Client: My target is an archaeal 16S rRNA aminocarboxypropyltransferase, and I have a 65-residue minibinder design for it.

Target: MRIYVLHLGGDDPRRNTALRLHRKGLVRLLKTPRQVPRGLIVLSPLSERALSPADRGAAERRGILAVDTSWRLVDSAFRGIPGIHRALPLLYAANPVNYGRPAVLSTAEAIAAALYILGHRDAAREILSPFAWGHSFFSLNYELLEAYASCRDSSEVLRVQREFIEAVQEG

Starting binder: HKLSAEELEELRIQLIIADNKIRYFEERLKETGGEDAEEGRELIERLKRRRRERERYFRRKEREQ

In silico complex, binder last:
């Protein structure tokens, strides 16, 4: 699986995980949208479609892209990026800065989540191997990741998320 | 006019997507200070307004069933 990170700059601690992955040779670093290959699965929080196993074929053919940018630039940054835009479903951060918080994943966690949902569990574990907390991401999110990875499409992923949220709120 | 069961489920899914976006930016805003926080609050308010409009439409169509 080809894994790209578009690094647009900023002082965000999440940027550090992308640079660390690059230093370990686990991702390819891109500096401008012009460098982005066509046809990638783009992890985009603004997408109207959730990432699902239906995206596996496209991801295996061309790869996936994470975008490392400040949230202030998110709206403009994603408009100019070619590809198939997909939003990650609800997952919980395991990195020490945001442990247990919903939706606020580091770049490394976002990539690992995407790989897991796409059926590339060993690659997901490899992406988080440089981090002492990496295994905790998979244990913290085990039930959600397995349920999302068993879905057929985006709608099913979002229904699984809704059922999880409803079950937590009843408890 | 009435919507199909599939059309109603699509509207429900759109509300889930809207909630995911709002959650994402609300959590990112907690990490942001200063003037950037004002821009983030404006974006979140825009998303919430759109979500309320979508929810009102969905509830109206749901009652028509």
């Amino acid at each position: 699986m080809r894994i790209y990170v578009l690094h647009l700059g900023g002082d965000d601690p999440r940027r550090n995980t992308a640079l660390r992955l690059h230093r370990k040779g686990l991702v390819r670093l891109l500096k401008t949208p012009r460098q982005v290959p066509r046809g990638l699965i783009v992890l985009s929080p603004l997408s109207e479609r959730a990432l699902s196993p239906a995206d596996r074929g496209a991801a295996e053919r061309r790869g996936i892209l994470a975008v490392d940018t400040s949230w202030r630039l998110v709206d403009s940054a994603f408009r100019g990026i070619p590809g198939i835009h997909r939003a990650l479903p609800l997952l919980y951060a395991a990195n020490p800065v945001n442990y247990g918080r919903p939706a606020v994943l580091s770049t490394a966690e976002a990539i690992a989540a995407a790989l897991y949902i796409l059926g590339h569990r060993d690659a997901a574990r490899e992406i988080l191997s440089p981090f002492a907390w990496g295994h905790s991401f998979f244990s913290l999110n085990y039930e959600l990741l397995e349920a999302y990875a068993s879905c057929r499409d985006s709608s099913e992923v979002l229904r699984v998320q809704r059922e999880f949220i409803e079950a937590v709120q009843e408890g | 006019h009435k919507l199909s069961a599939e059309e109603l489920e699509e509207l429900r899914i759109q509300l889930i997507i809207a909630d995911n976006k709002i959650r994402y930016f609300e959590e990112r805003l907690k990490e942001t200070g200063g003037e950037d926080a004002e821009e983030g609050r404006e974006l979140i308010e825009r998303l919430k307004r759109r979500r309320r409009e979508r929810e009102r439409y969905f509830r109206r169509k749901e009652r028509e069933q």

What is the site like?

Consultant: It spans loops and helices, with exposed hydrophobic patches among charged side chains, many of them arginines. The binder lays its first helix across it, with some support from the second. All structures and outcomes here are computed predictions, not laboratory measurements. Each trial mutates the best binder so far, which we call the template.

Client: What comes of glutamate 27 to tryptophan, arginine 28 to lysine, threonine 32 to tryptophan and arginine 54 to asparagine?

Consultant: Predicted affinity decreases sharply. In the template, binder Glu27 forms a salt bridge with target Arg101, while binder Arg28 and Thr32 rest against target Trp71. The variant has no reliable placement, so lost charge pairing and added bulk are only possible causes.

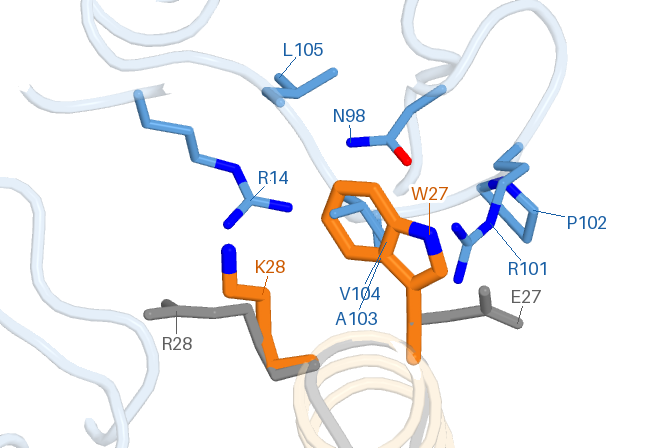
Glutamate 27 to tryptophan and arginine 28 to lysine, overlaid on the template's pose near target Arg101 and Val104, with old side chains gray, new ones orange and target residues blue. Each close-up shows one of several predicted models, with close polar atoms joined by dashes; the discussion ignores those that don't recur across predictions.

Client: And arginine 23 to leucine, tyrosine 24 to phenylalanine, glutamate 27 to tryptophan and glutamate 31 to leucine?

Consultant: Computed binding goes down steeply, leaving no dependable pose. The template's Arg23 lies against target Leu90, Pro102 and Ala103, and its Glu27 and Glu31 hydrogen-bond to target Arg101 and Asn98. This stretch of the first helix may need its polar groups.

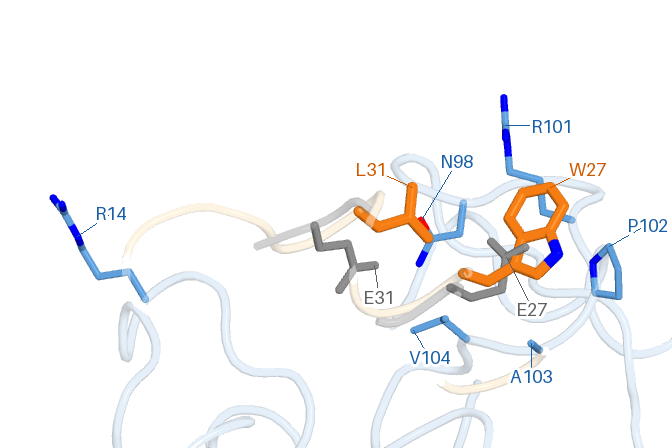
Glutamate 27 to tryptophan and glutamate 31 to leucine, near target Asn98 and Arg101.

Client: What about isoleucine 16 to methionine, tyrosine 24 to glutamate, glutamate 39 to aspartate and leucine 43 to isoleucine?

Consultant: The modelled interface deteriorates badly, and the new contacts are uncertain. Binder Ile16 originally touches target Leu158 and Arg162, binder Tyr24 covers target Pro45, and binder Glu39 pairs with target Arg72. A charge replacing the ring over proline could be costly, but no mutation is isolated.

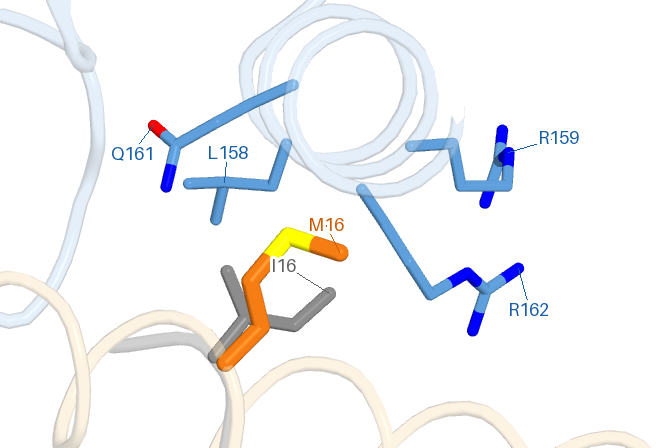
Isoleucine 16 to methionine, overlaid on the template's pose beside target Leu158 and Arg162.

Client: How about tyrosine 24 to phenylalanine, glutamate 27 to arginine, glutamate 31 to arginine and threonine 32 to serine?

Consultant: Predicted affinity decreases greatly, with no trustworthy pose. The new arginines plausibly repel target Arg101, the former partner of binder Glu27, and serine offers less surface to target Trp71.

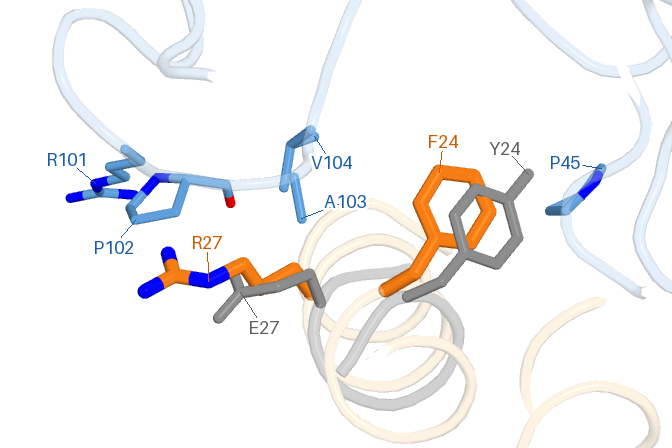
Glutamate 27 to arginine and tyrosine 24 to phenylalanine, near target Arg101 and Pro45.

Client: What does glutamate 31 to aspartate do alone?

Consultant: Computed binding goes up substantially, and this becomes the template. Near the end of the first helix, the shorter acid trades a hydrogen bond to target Asn98 for a salt bridge with target Arg101, probably placing its charge better. Elsewhere, binder Arg54 gains a salt bridge with target Glu48.

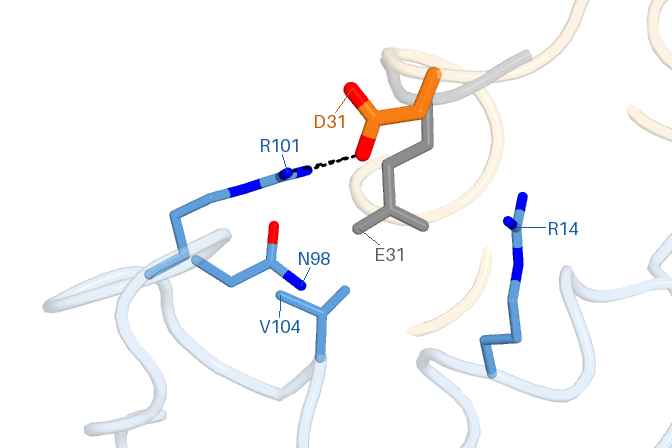
Glutamate 31 to aspartate, among target Arg14, Asn98 and Arg101.

Client: And the same shortening one turn away, glutamate 27 to aspartate?

Consultant: There is a large decrease in predicted affinity, and the binder cannot be placed reliably. Its Glu27 makes a salt bridge and a backbone hydrogen bond with target Arg101 while lying against target Pro102 and Val104. Aspartate keeps the charge, so reach and packing appear to matter here.

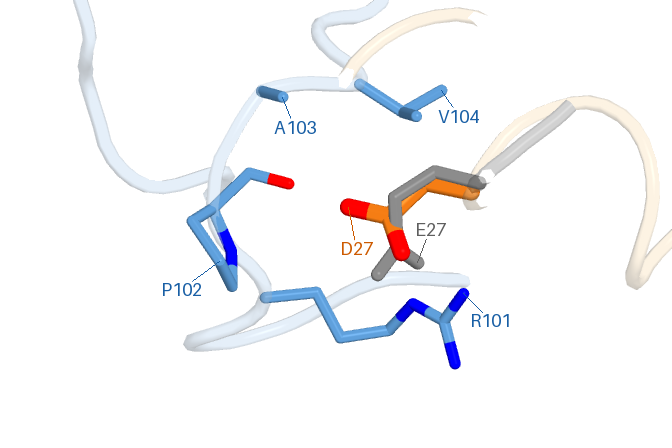
Glutamate 27 to aspartate, beside target Arg101, Pro102 and Val104.

Client: What follows from alanine 5 to proline with isoleucine 13 to leucine?

Consultant: The modelled interface improves, and both mutations are kept. Binder position 5 has no lasting target contact either way. At 13, leucine retains the contact with target Leu158 and adds target Ser155, perhaps through a better-fitting shape, though proline may contribute. Binder Arg28 also exchanges contact with target Val104 for a hydrogen bond to the backbone of target Thr69.

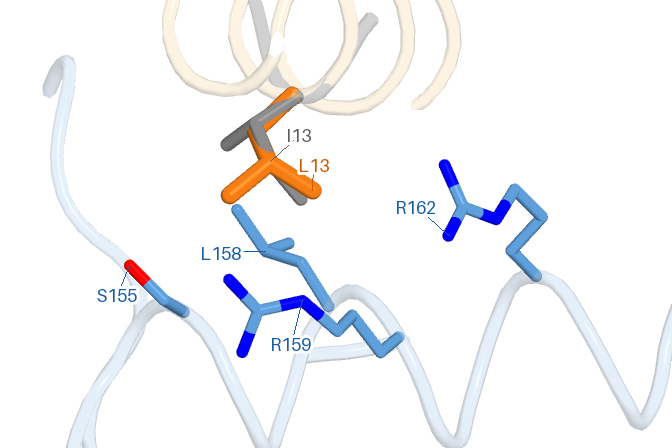
Isoleucine 13 to leucine, beside target Ser155 and Leu158.

Client: What of glutamine 14 to glutamate with lysine 21 to leucine?

Consultant: Computed binding goes down heavily, and no convincing pose remains. Binder Lys21 pairs with target Glu48 and hydrogen-bonds to the backbone of target Leu46. Leucine can do neither, making it the likelier cause, since binder Gln14 has no regular partner on the target.

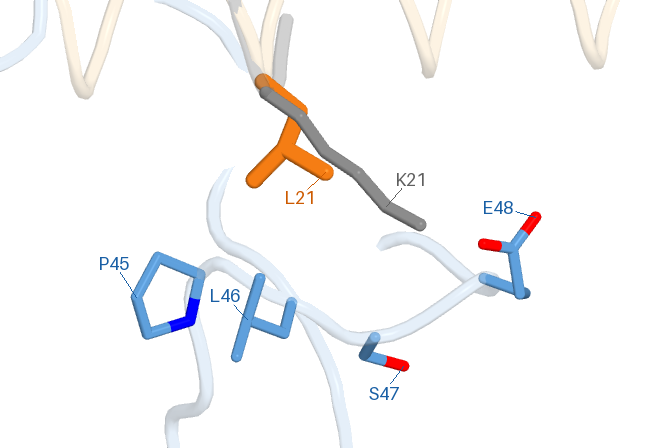
Lysine 21 to leucine, overlaid on the template's pose near target Leu46 and Glu48.

Client: And isoleucine 17 to phenylalanine with tyrosine 24 to methionine?

Consultant: The modelled interface deteriorates markedly. Phenylalanine reaches beyond the target's Glu48 and Leu158 to its Arg49, Ala50 and Ala87, but methionine loses target Pro45. Hydrogen bonds from binder Asn20 to target Gln161 and binder Lys21 to target Leu46 also disappear, although others form. The larger ring may shift the helix.

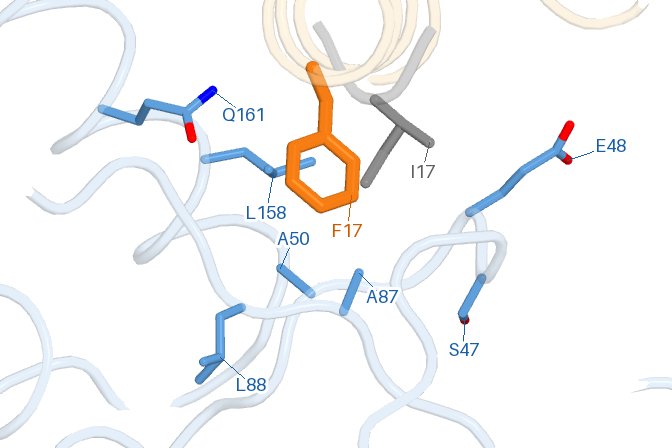
Isoleucine 17 to phenylalanine, among target Glu48, Ala50, Ala87 and Leu158.

Client: What happens with arginine 56 to alanine?

Consultant: Predicted affinity is essentially unchanged, so the template stays. Neither side chain at this second-helix position engages the target consistently.

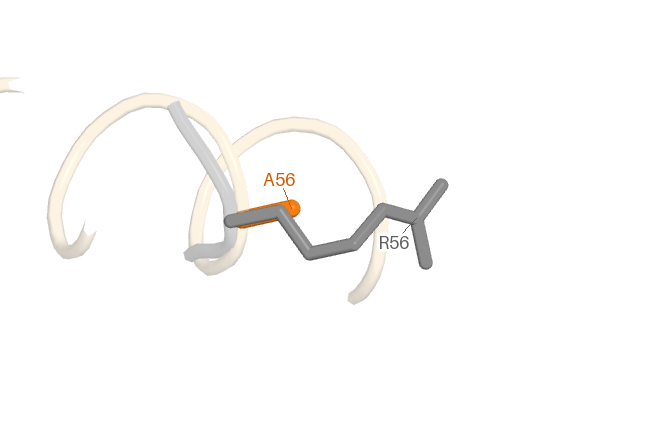
Arginine 56 to alanine, with no target residue near enough to draw.

Client: How do isoleucine 16 to glutamine and arginine 54 to asparagine fare?

Consultant: Computed binding goes down. Glutamine preserves the packing against target Leu158 and Arg162 and adds hydrogen bonds to them, but asparagine gives up the salt bridge with target Glu48. That loss, or the cost of partly burying a polar amide, may outweigh the new bonds.

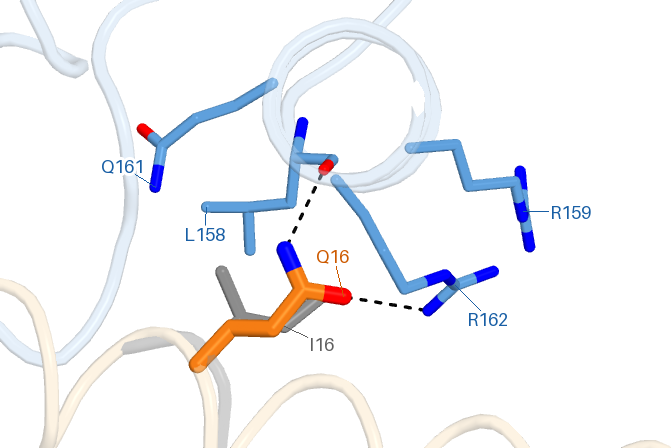
Isoleucine 16 to glutamine, beside target Leu158 and Arg162.

Client: And isoleucine 16 to serine with lysine 21 to arginine?

Consultant: Predicted affinity decreases strongly. Serine loses target Leu158 and only grazes target Gln161 and Arg162. Arginine still pairs with target Glu48, but its hydrogen bond moves along the target backbone from Leu46 to Ser47. Lost hydrophobic packing is a plausible cause, though either mutation could matter.

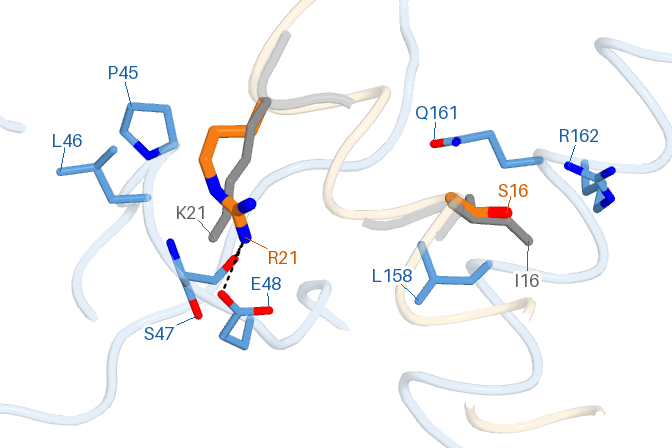
Lysine 21 to arginine and isoleucine 16 to serine, near target Ser47, Glu48 and Leu158.

Client: What about glutamine 14 to glutamate, glutamate 39 to isoleucine, phenylalanine 58 to leucine and arginine 59 to glutamate?

Consultant: Predicted affinity increases, and all four enter the template. On the second helix, glutamate 39 touches target Arg72, whereas isoleucine also meets the ring of target Trp71. The other positions make no persistent target contact, but binder Arg12 no longer sits close to the like-charged target Arg162. Added packing and reduced repulsion may both help.

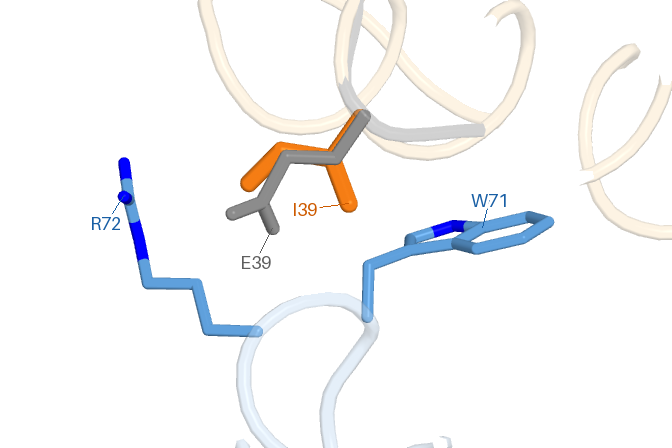
Glutamate 39 to isoleucine, beside target Trp71 and Arg72.

Client: What do glutamate 9 to glycine and arginine 46 to glutamate give?

Consultant: The modelled interface deteriorates. Binder Glu9 forms salt bridges with target Arg159 and Arg162, and binder Arg46 with target Asp75, despite nearby target Arg79. Neither replacement holds a contact, which suggests that at least one of these pairings is useful.

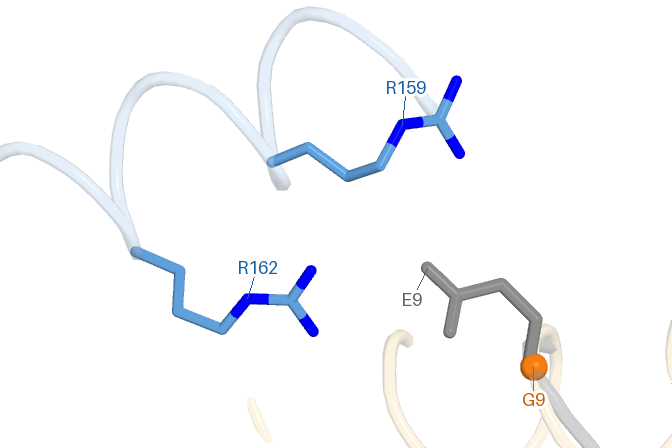
Glutamate 9 to glycine, near target Arg159 and Arg162.

Client: Suppose a trial combines glutamate 9 to aspartate, phenylalanine 25 to histidine, arginine 28 to tyrosine and isoleucine 39 to valine?

Consultant: Computed binding goes far down, without a credible pose. Binder Phe25 sits among the target's Pro45, Leu46, Trp71 and Val74, and binder Arg28 and Ile39 also touch that tryptophan. Polar histidine and smaller valine may cover this hydrophobic patch poorly, but the effects cannot be separated.

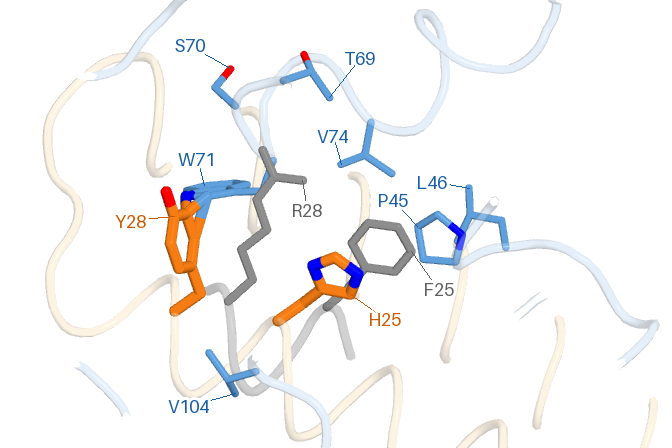
Arginine 28 to tyrosine and phenylalanine 25 to histidine, near target Leu46, Thr69 and Trp71.

Client: And leucine 13 to tryptophan, isoleucine 16 to tyrosine, asparagine 20 to serine and arginine 50 to asparagine?

Consultant: The decrease in predicted affinity is large, and the binder's placement becomes uncertain. Its Leu13 and Ile16 fit against target Leu158, where big rings may crowd the helices. Serine may also be too short to replace asparagine's hydrogen bond to target Gln161.

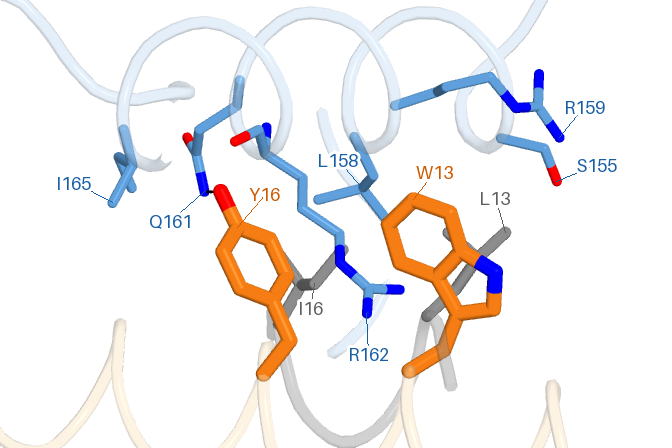
Isoleucine 16 to tyrosine and leucine 13 to tryptophan, near target Ser155, Leu158 and Arg162.

Client: What comes of tyrosine 24 to glutamate, phenylalanine 25 to valine, glycine 40 to tyrosine and arginine 46 to asparagine?

Consultant: The modelled interface deteriorates severely, with no pose firm enough to read. The mutations remove the rings covering target Pro45 and the charge paired with target Asp75, and add bulk where glycine just brushes target Trp71. Any of these could contribute.

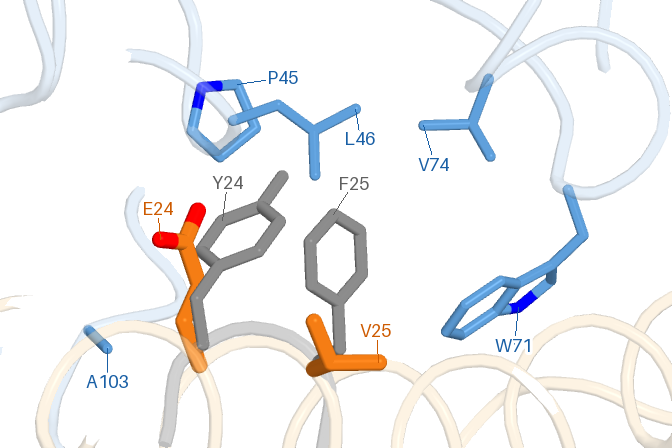
Phenylalanine 25 to valine and tyrosine 24 to glutamate, overlaid on the template's pose near target Pro45, Leu46 and Trp71.

Client: How about isoleucine 16 to glutamine, glutamate 27 to methionine, arginine 28 to glutamate and threonine 32 to phenylalanine?

Consultant: Computed binding goes down sharply, and new contacts cannot be assigned. Methionine lacks the charge that pairs with target Arg101, and phenylalanine lacks threonine's hydroxyl for hydrogen bonding near target Trp71. Both are reasonable suspects, though neither is isolated.

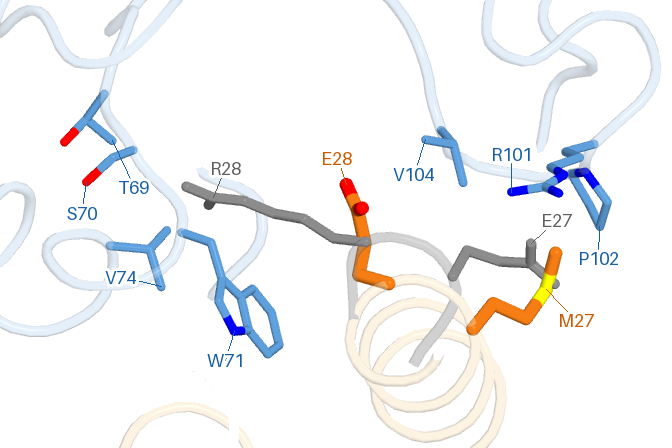
Arginine 28 to glutamate and glutamate 27 to methionine, near target Thr69, Trp71 and Arg101.

Client: Where does that leave the design?

Consultant: The best overall carries alanine 5 to proline, isoleucine 13 to leucine, glutamine 14 to glutamate, glutamate 31 to aspartate, glutamate 39 to isoleucine, phenylalanine 58 to leucine and arginine 59 to glutamate. Its predicted affinity increases greatly over the start, and its interface is modelled with confidence.

Final binder: HKLSPEELEELRLELIIADNKIRYFEERLKDTGGEDAEIGRELIERLKRRRRERERYLERKEREQ

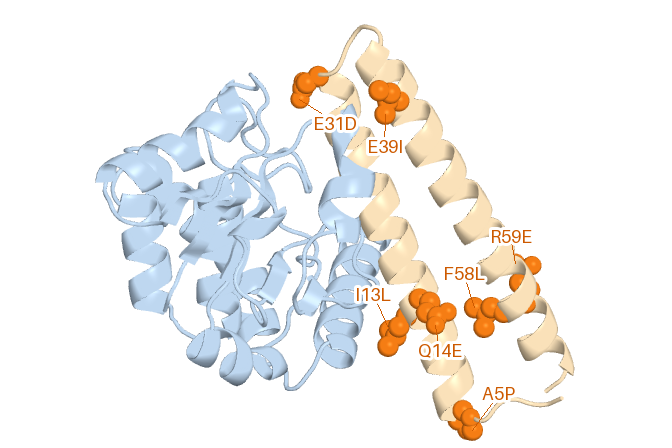
The whole final complex, with the target pale blue, the binder pale orange and side chains that differ from the start as orange spheres.

Client: So what does this target want from a binder?

Consultant: The predictions favor acids of the proper length around target Arg101: glutamate at binder position 27 and aspartate at 31, which finally reaches target Arg14 too. Single mutations support both choices, while the rest is inferred from combined ones.

For packing, they favor the binder's aliphatic Leu13, Ile16 and Ile17 around target Leu158, its aromatic Tyr24 and Phe25 over target Pro45, and its Arg28, Thr32 and Ile39 against target Trp71. The favored polar pairs, binder first, are Glu9 with Arg159 and Arg162, Asn20 with Gln161, Lys21 and Arg54 with Glu48, and Arg46 with Asp75. They argue against shortening binder Glu27 or removing its charge, putting large rings beside target Leu158, stripping the rings from binder positions 24 and 25, and giving up those salt bridges.